An arginine juts from a strand of the archaeal 3-hydroxyacyl-ACP dehydratase FabZ, with a lysine and a patch of methionines nearby. This surface is the target of a 63-residue minibinder with two helices and a tail. All structures and binding effects described here are computed, not measured.

Target sequence: MRKIDDLKDEKGCLDMNALKQIIPYEYPFLMIDRVEILEKNKIVAIKNVTANEEFFKGHFAGFPIMPGALIVEGMGQAGTLLVRYNLENHYEKDVLAYKIREAKFKEPVFPGMQIKYELALMGQDERGAMLTAVASVNGKEVAEAQMMLAVVSRRDFRSKYSPVYK

Starting binder, the first baseline: SEINEEIERLKKEARRVFDRLMEILFDGTGTEEEADRLEKKQWALADEIFRLLKKAGRNDSVL

Predicted starting complex, target first:
Amino acid sequence: MRKIDDLKDEKGCLDMNALKQIIPYEYPFLMIDRVEILEKNKIVAIKNVTANEEFFKGHFAGFPIMPGALIVEGMGQAGTLLVRYNLENHYEKDVLAYKIREAKFKEPVFPGMQIKYELALMGQDERGAMLTAVASVNGKEVAEAQMMLAVVSRRDFRSKYSPVYK
Amino acid sequence: SEINEEIERLKKEARRVFDRLMEILFDGTGTEEEADRLEKKQWALADEIFRLLKKAGRNDSVL
């Protein structure tokens, strides 16, 4: 198991290949493309929104606009990465959404735009974390939310539910 | 400085609030109403600490 810091390039960034080794998401559900900053208290992550995104097929017919719920999903994915960065043995944990609060969608996000996710850690221990999240395009805020994430034993959590879903 | 002293005071309060909140949410103590009050307090403390850290030119954690 590699430490997260060992996956950073010479500029301290995490590319797609590095992200997939840290968080348990895959395309097309993986909603962040790279991490530009990862520190103990904050993360800056990037999502390039392209016309090829599967969700534009249905959202909306004749008017492609990124669903607000998927912007929040991107916040959650960056959030779990920041939480994992502060965990010992993060591969032994699942990081789950517990509560999302005060989600606001201020501007639409269209194909061709790049989202910058900025999350700050407001508190964390072995049980959970609280984070603020802001998404922006070209320096203008498009969305924000407050997030609470739970940290659980992967083995305990998955074994509790695994017989039902195998 | 006054701003740095205020930051440290608020961090201490935020740690206490966070620890109690985690006990209620995950250790099965307290009530949902107490958790809601503490959660709102924690977000307010964290927001204020973050603003003061920026004002002081600091980049350290809220907690």

Can you tell me whether methionine in place of the binder's Glu39 affects binding? It seems to: predicted binding weakens. On the second helix, the glutamate forms salt bridges with the target's Lys99 and Arg101. Methionine still touches Arg101 and Met148 and adds Met130, but a long, neutral side chain is probably a poor exchange beside these positive charges.

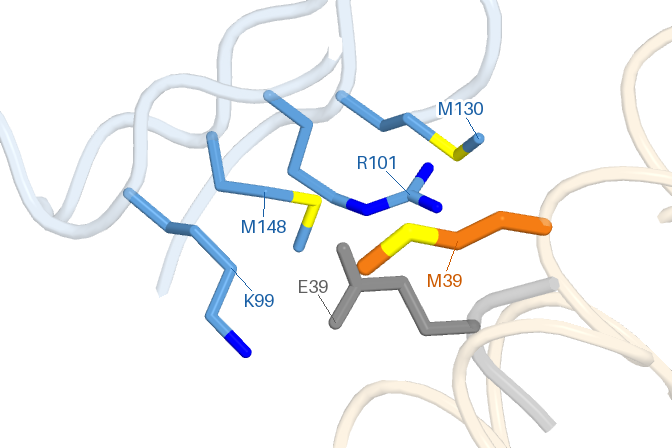
Methionine (orange) in place of Glu39 (gray), with target residues Lys99, Arg101, Met130 and Met148 in blue. In every panel, a dashed line is a polar contact in that particular model; the text counts only contacts that most of the models share.

Should histidine in place of Met22, with alanine in place of Glu39, be avoided? Yes, predicted binding drops sharply. The pair removes a first-helix methionine lying against target Gly128, along with the glutamate's salt bridges. No reliable structure of the complex emerges, so contacts cannot apportion the blame.

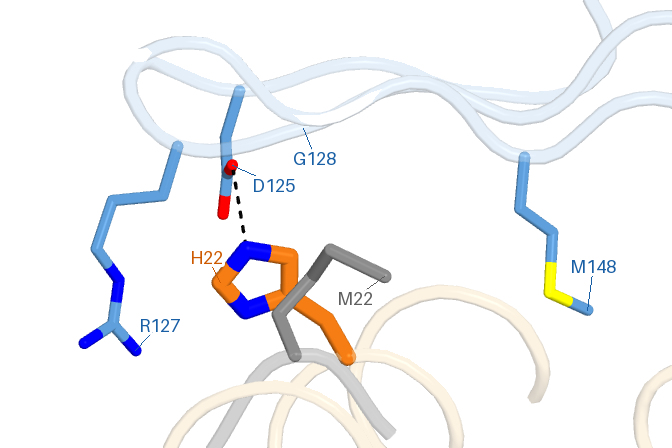
Histidine in place of Met22, with target Asp125, Arg127 and Gly128.

How is binding affected by tyrosine in place of Glu39 and valine in place of Asn59? Negatively, the prediction says. Tyrosine spreads over the target's Arg101, Met130, Gln146 and Met148 but cannot form salt bridges. In the tail, valine loses a backbone hydrogen bond to target Asn41. Either loss could matter.

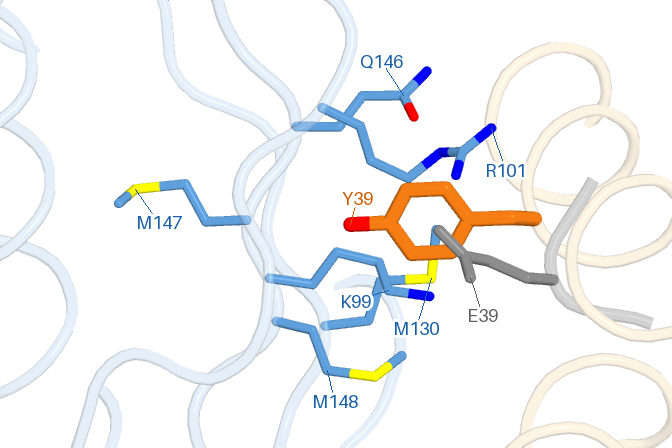
Tyrosine in place of Glu39, with target Lys99, Arg101, Met130 and Gln146.

Were the binder to carry leucine in place of Met22 and glutamate in place of Asp60, how would it fare? Likely worse than the baseline. Leucine keeps contact with target Gly128 and adds Arg127, while the tail's glutamate only grazes target Asn41, losing a backbone hydrogen bond. That loss or leucine's branched shape may be responsible.

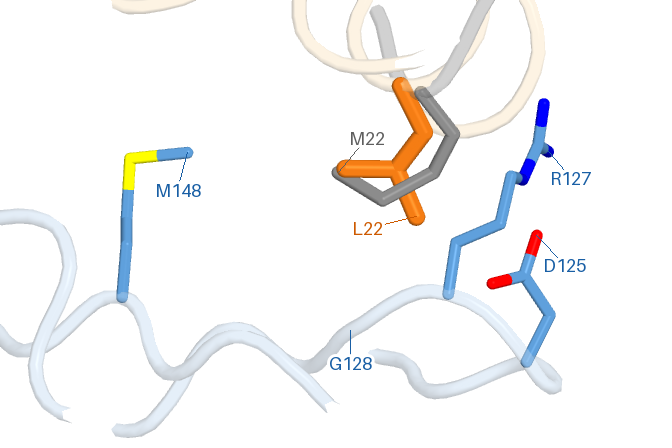
Leucine in place of Met22, with target Asp125, Arg127 and Gly128.

Can you tell me whether glutamate in place of Leu25, with alanine in place of Glu39, affects binding? It seems to: predicted binding improves. On the first helix, Leu25 merely rests on target Tyr98. Glutamate hydrogen-bonds to that residue and takes over the salt bridges to Lys99 and Arg101. Alanine makes a backbone hydrogen bond to target Gln146, and the binder's Glu32 and Asp36 also pair with the positive patch. The small alanine may let these acids approach, though neither mutation is isolated. Both enter the baseline.

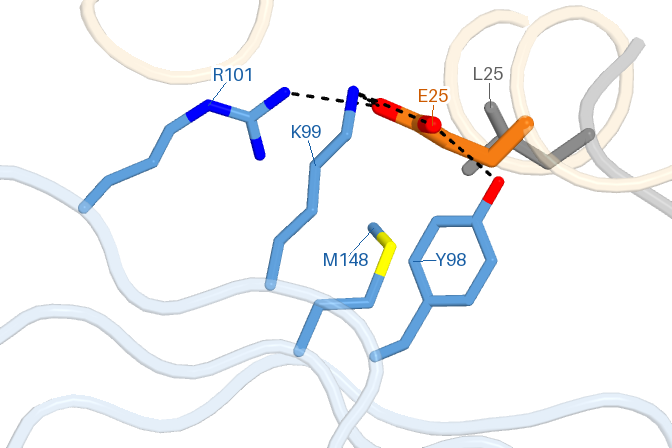
Glutamate in place of Leu25, with target Tyr98, Lys99, Arg101 and Met148.

Should asparagine in place of Met22, with methionine in place of Ala46, be avoided? Yes, modelled binding falls steeply. Asparagine trades packing along the target's Asp125, Arg127 and Gly128 for a hydrogen bond to Asp125. On the second helix, the new methionine meets target Met122 as alanine does. Lost packing and crowding are both plausible causes.

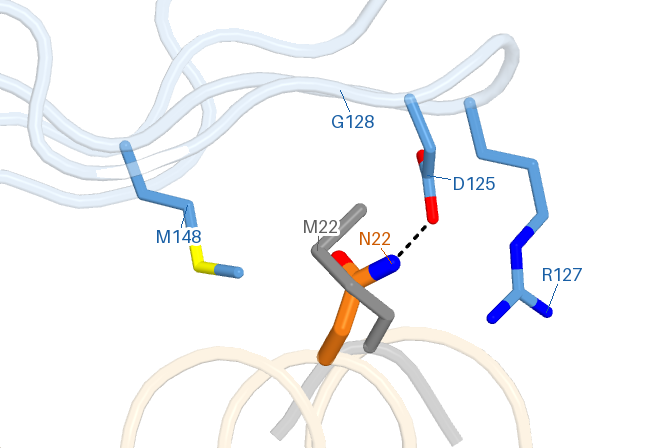
Asparagine in place of Met22, with target Asp125, Arg127 and Gly128.

How is binding affected by histidine in place of Glu25 and glutamate in place of Asp27? Negatively, as computed. Histidine keeps the hydrogen bonds to target Tyr98 but loses the salt bridges to Lys99 and Arg101. Binder position 27 still pairs with target Arg127. Histidine may suit its positive neighbors poorly, although the longer acid could contribute.

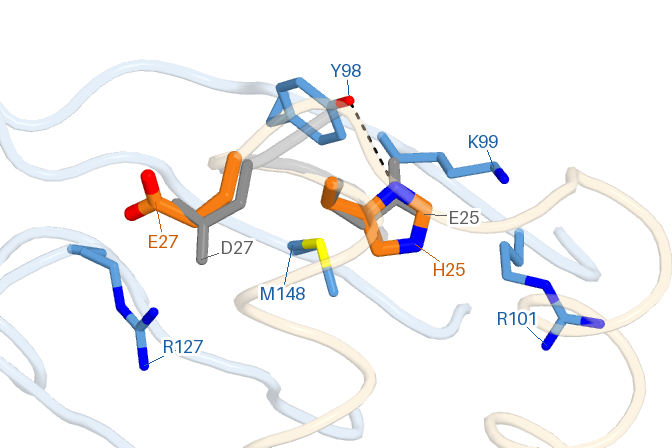
Histidine in place of Glu25 and glutamate in place of Asp27, with target Tyr98, Lys99, Arg101 and Arg127.

Were the binder to carry lysine in place of Trp43, how would it fare? Likely better than the baseline. This second-helix tryptophan covers the target's Glu102, Met122, Thr132, Ala145 and Gln146. Lysine retains only Met122, Thr132 and Gln146, while binder Leu21 gains contact with target Met148. No new salt bridge appears, so a slimmer, flexible chain may simply let the helices settle better. The lysine is carried forward.

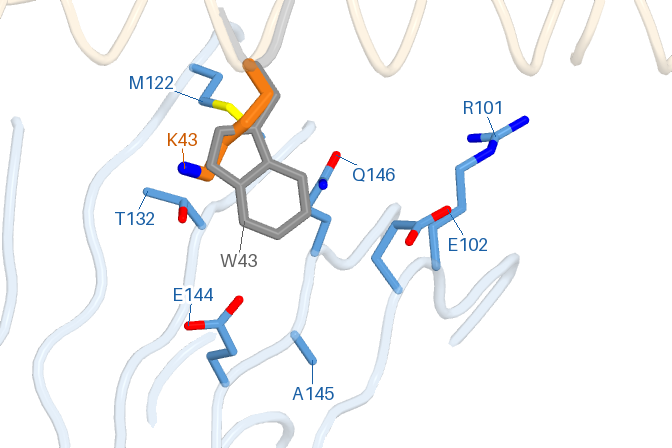
Lysine in place of Trp43, with target Glu102, Met122, Thr132 and Gln146.

Can you tell me whether phenylalanine in place of Asp47, with leucine in place of Phe50, affects binding? It seems to: computed binding strengthens. Late in the second helix, Asp47 has no lasting partner, whereas phenylalanine lies against target Met122 and Thr132. Position 50 shifts from target Ala120 to Asn41, and the tail's Val62 gains target Asn41 and Leu121. Covering more nonpolar surface probably helps, but the credit belongs to the pair, and both join the baseline.

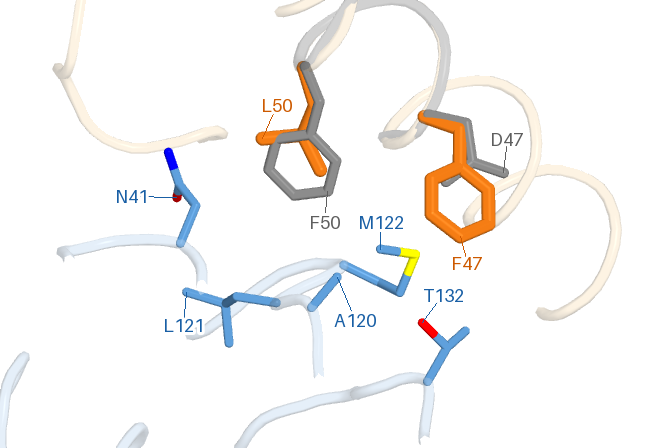
Phenylalanine in place of Asp47 and leucine in place of Phe50, with the old binder overlaid on the new pose beside target Asn41, Met122 and Thr132.

Should methionine in place of Phe18 be avoided? Yes, predicted binding drops greatly. The first-helix ring lies along the target's Gly123, Gln124 and Asp125, whereas methionine reaches only Gly123 and Ala129. Glycine leaves the backbone exposed, and a flat ring probably covers it better than a flexible chain.

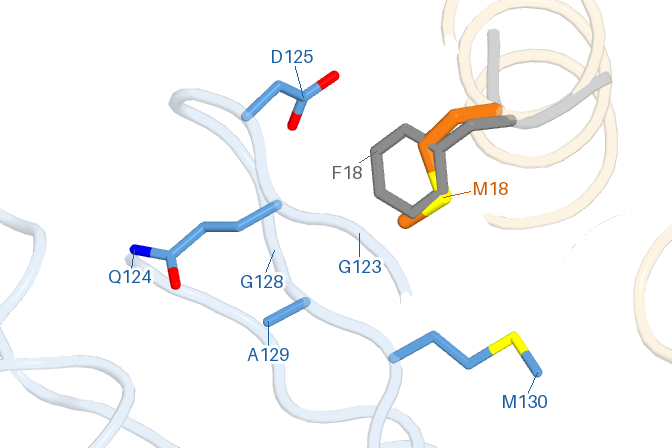
Methionine in place of Phe18, with target Gly123, Gln124, Asp125 and Ala129.

How is binding affected by glutamine in place of Ala46? Very negatively, in the prediction. Glutamine keeps alanine's contact with target Met122 and adds hydrogen bonds to Thr132 and the Leu121 backbone. Yet the binder's Leu21, Ala39 and Lys43 each lose a methionine contact, suggesting that the extra bulk displaces packing worth more than the new bonds.

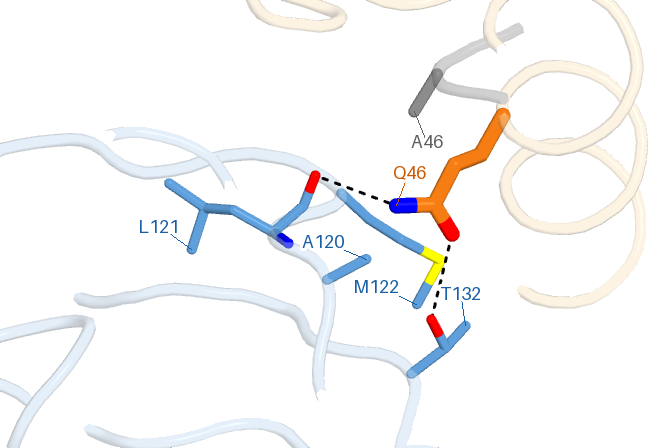
Glutamine in place of Ala46, with target Leu121, Met122 and Thr132.

Were the binder to carry serine in place of Leu21 and tyrosine in place of Asn59, how would it fare? Likely far worse than the baseline. Serine touches target Met130 instead of Met148, and tyrosine loses the asparagine's faint contact with target Lys40 and Asn41. A small polar residue probably covers the methionines poorly, though the tail mutation may share the blame.

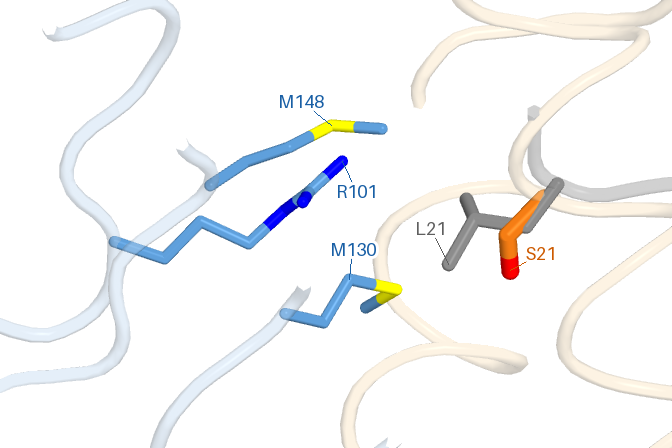
Serine in place of Leu21, with target Arg101, Met130 and Met148.

Can you tell me whether lysine in place of Glu32, with histidine in place of Asp60, affects binding? It seems to: predicted binding weakens severely. Glu32, on the second helix, pairs with target Lys99 and Arg101, and Asp60 makes a backbone hydrogen bond to target Asn41. Neither replacement holds a contact. Charge repulsion and a loosened tail may both contribute.

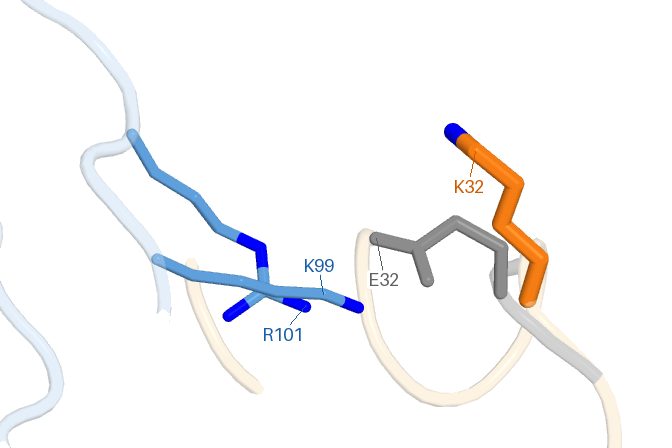
Lysine in place of Glu32, with target Lys99 and Arg101.

Should methionine in place of Phe18, with phenylalanine in place of Ala39, be avoided? Yes, expected binding plunges. Position 18 again loses target Gln124 and Asp125. The new ring adds target Gln146 to alanine's contacts, but binder Glu25 loses its bridge to target Arg101. The methionine is very costly alone, so the ring's own effect is uncertain.

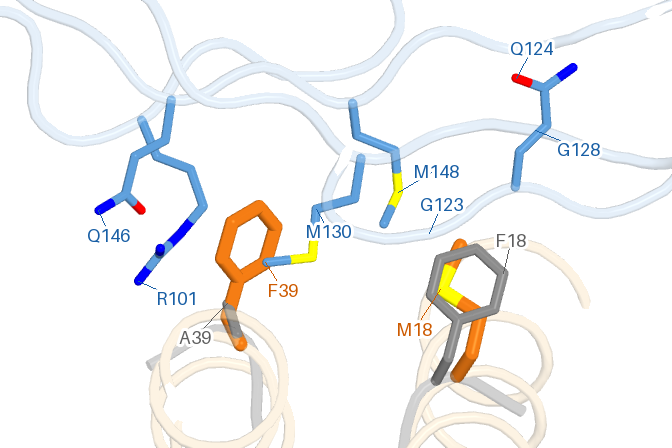
Methionine in place of Phe18 and phenylalanine in place of Ala39, with target Arg101, Gly123, Met130 and Gln146.

How is binding affected by leucine in place of Glu25 and glycine in place of Asp27? It isn't, really, as predicted, and the baseline stays. Leucine keeps the backbone hydrogen bond to target Tyr98 and the packing against Tyr98 and Met148, but both positions lose their salt bridges. The contacts do not explain this tolerance; perhaps the binder's Glu32 and Asp36 supply enough negative charge.

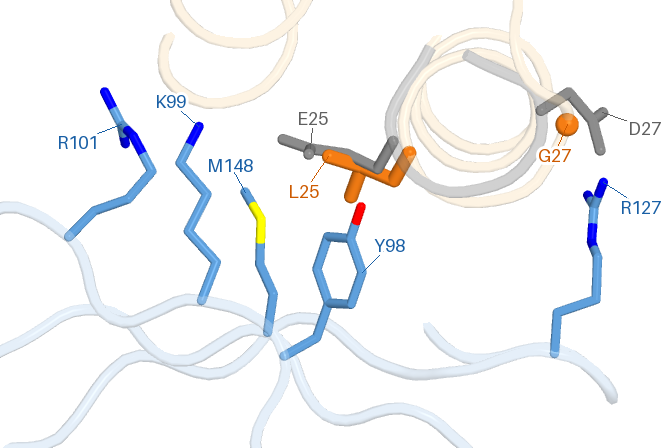
Leucine in place of Glu25 and glycine in place of Asp27, with target Tyr98, Lys99, Arg101 and Arg127.

Were the binder to carry tryptophan in place of Lys43, how would it fare? Likely much worse than the baseline. Tryptophan touches target Gln146 instead of Met122 and Thr132, while the binder's Phe47 and Leu50 come away from target Met122 and Asn41, respectively. This supports the inference that a bulky ring here unseats its neighbors.

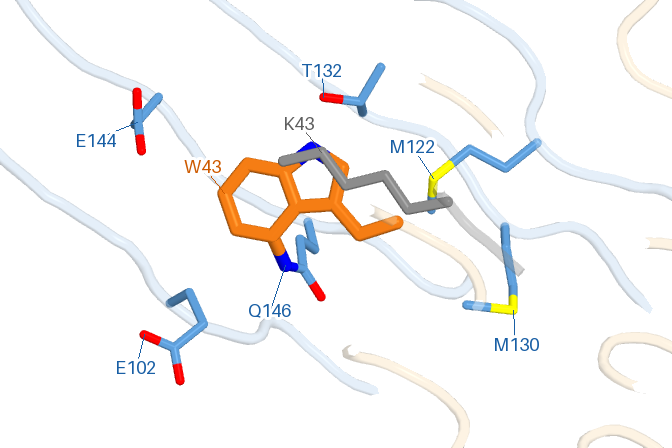
Tryptophan in place of Lys43, with target Met122, Thr132 and Gln146.

Can you tell me whether tryptophan in place of Leu21, with leucine in place of Phe47, affects binding? It seems to: modelled binding becomes far weaker. Position 21 moves from target Met148 to Met122 and Met130, while position 47 loses target Met122 and only brushes Thr132. Too much bulk at one site or too little at the other could explain it.

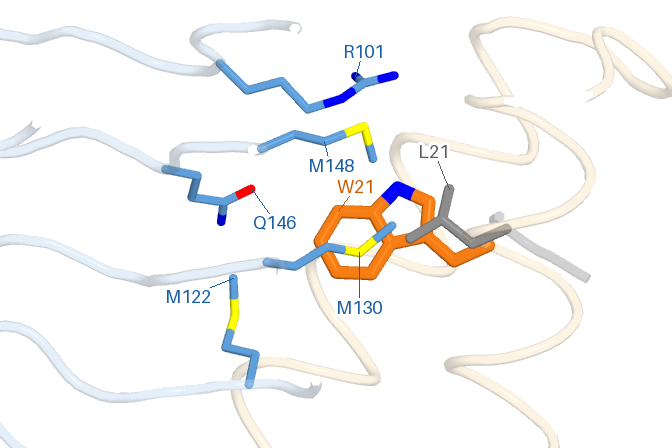
Tryptophan in place of Leu21, with target Met122, Met130 and Met148.

The best design overall comes from the ninth trial. It carries Glu25, Ala39, Lys43, Phe47 and Leu50, has a confidently modelled interface, and is predicted to bind far better than the start.

Final sequence: SEINEEIERLKKEARRVFDRLMEIEFDGTGTEEEADRLAKKQKALAFEILRLLKKAGRNDSVL

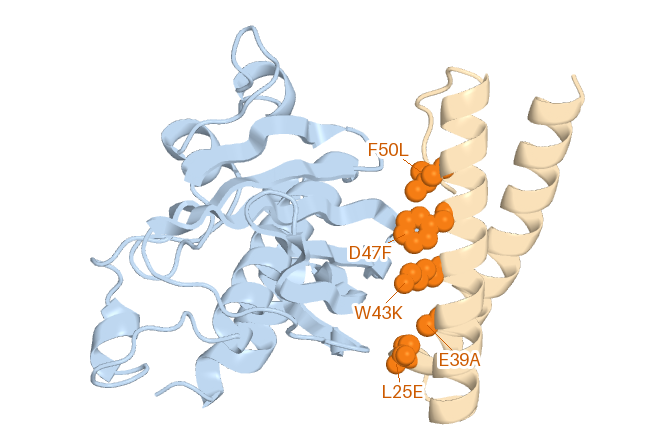
The final complex, with the target pale blue, the binder pale orange and side chains that differ from the start as orange spheres.

The predictions favor a binder that covers the target's methionines and glycines with nonpolar side chains and meets its Lys99 and Arg101 with acids. On the binder's first helix, that means a flat ring at 18 and, judging from paired mutations, leucine at 21 and methionine at 22. The second helix does best with alanine at 46, slender lysine at 43, and phenylalanine at 47 alongside leucine at 50. With alanine at 39, acids at 25, 32 and 36 reach the positive patch, although the charges at 25 and 27 appear dispensable together. Asp60 and Val62 hold the tail against target Asn41.

The predictions disfavor methionine at binder position 18, tryptophan at 43 and long side chains at 46. Less certainly, they also disfavor large neutral residues at 39 and positive charge at 32. On this surface, new hydrogen bonds seem a poor trade when they disturb the surrounding packing.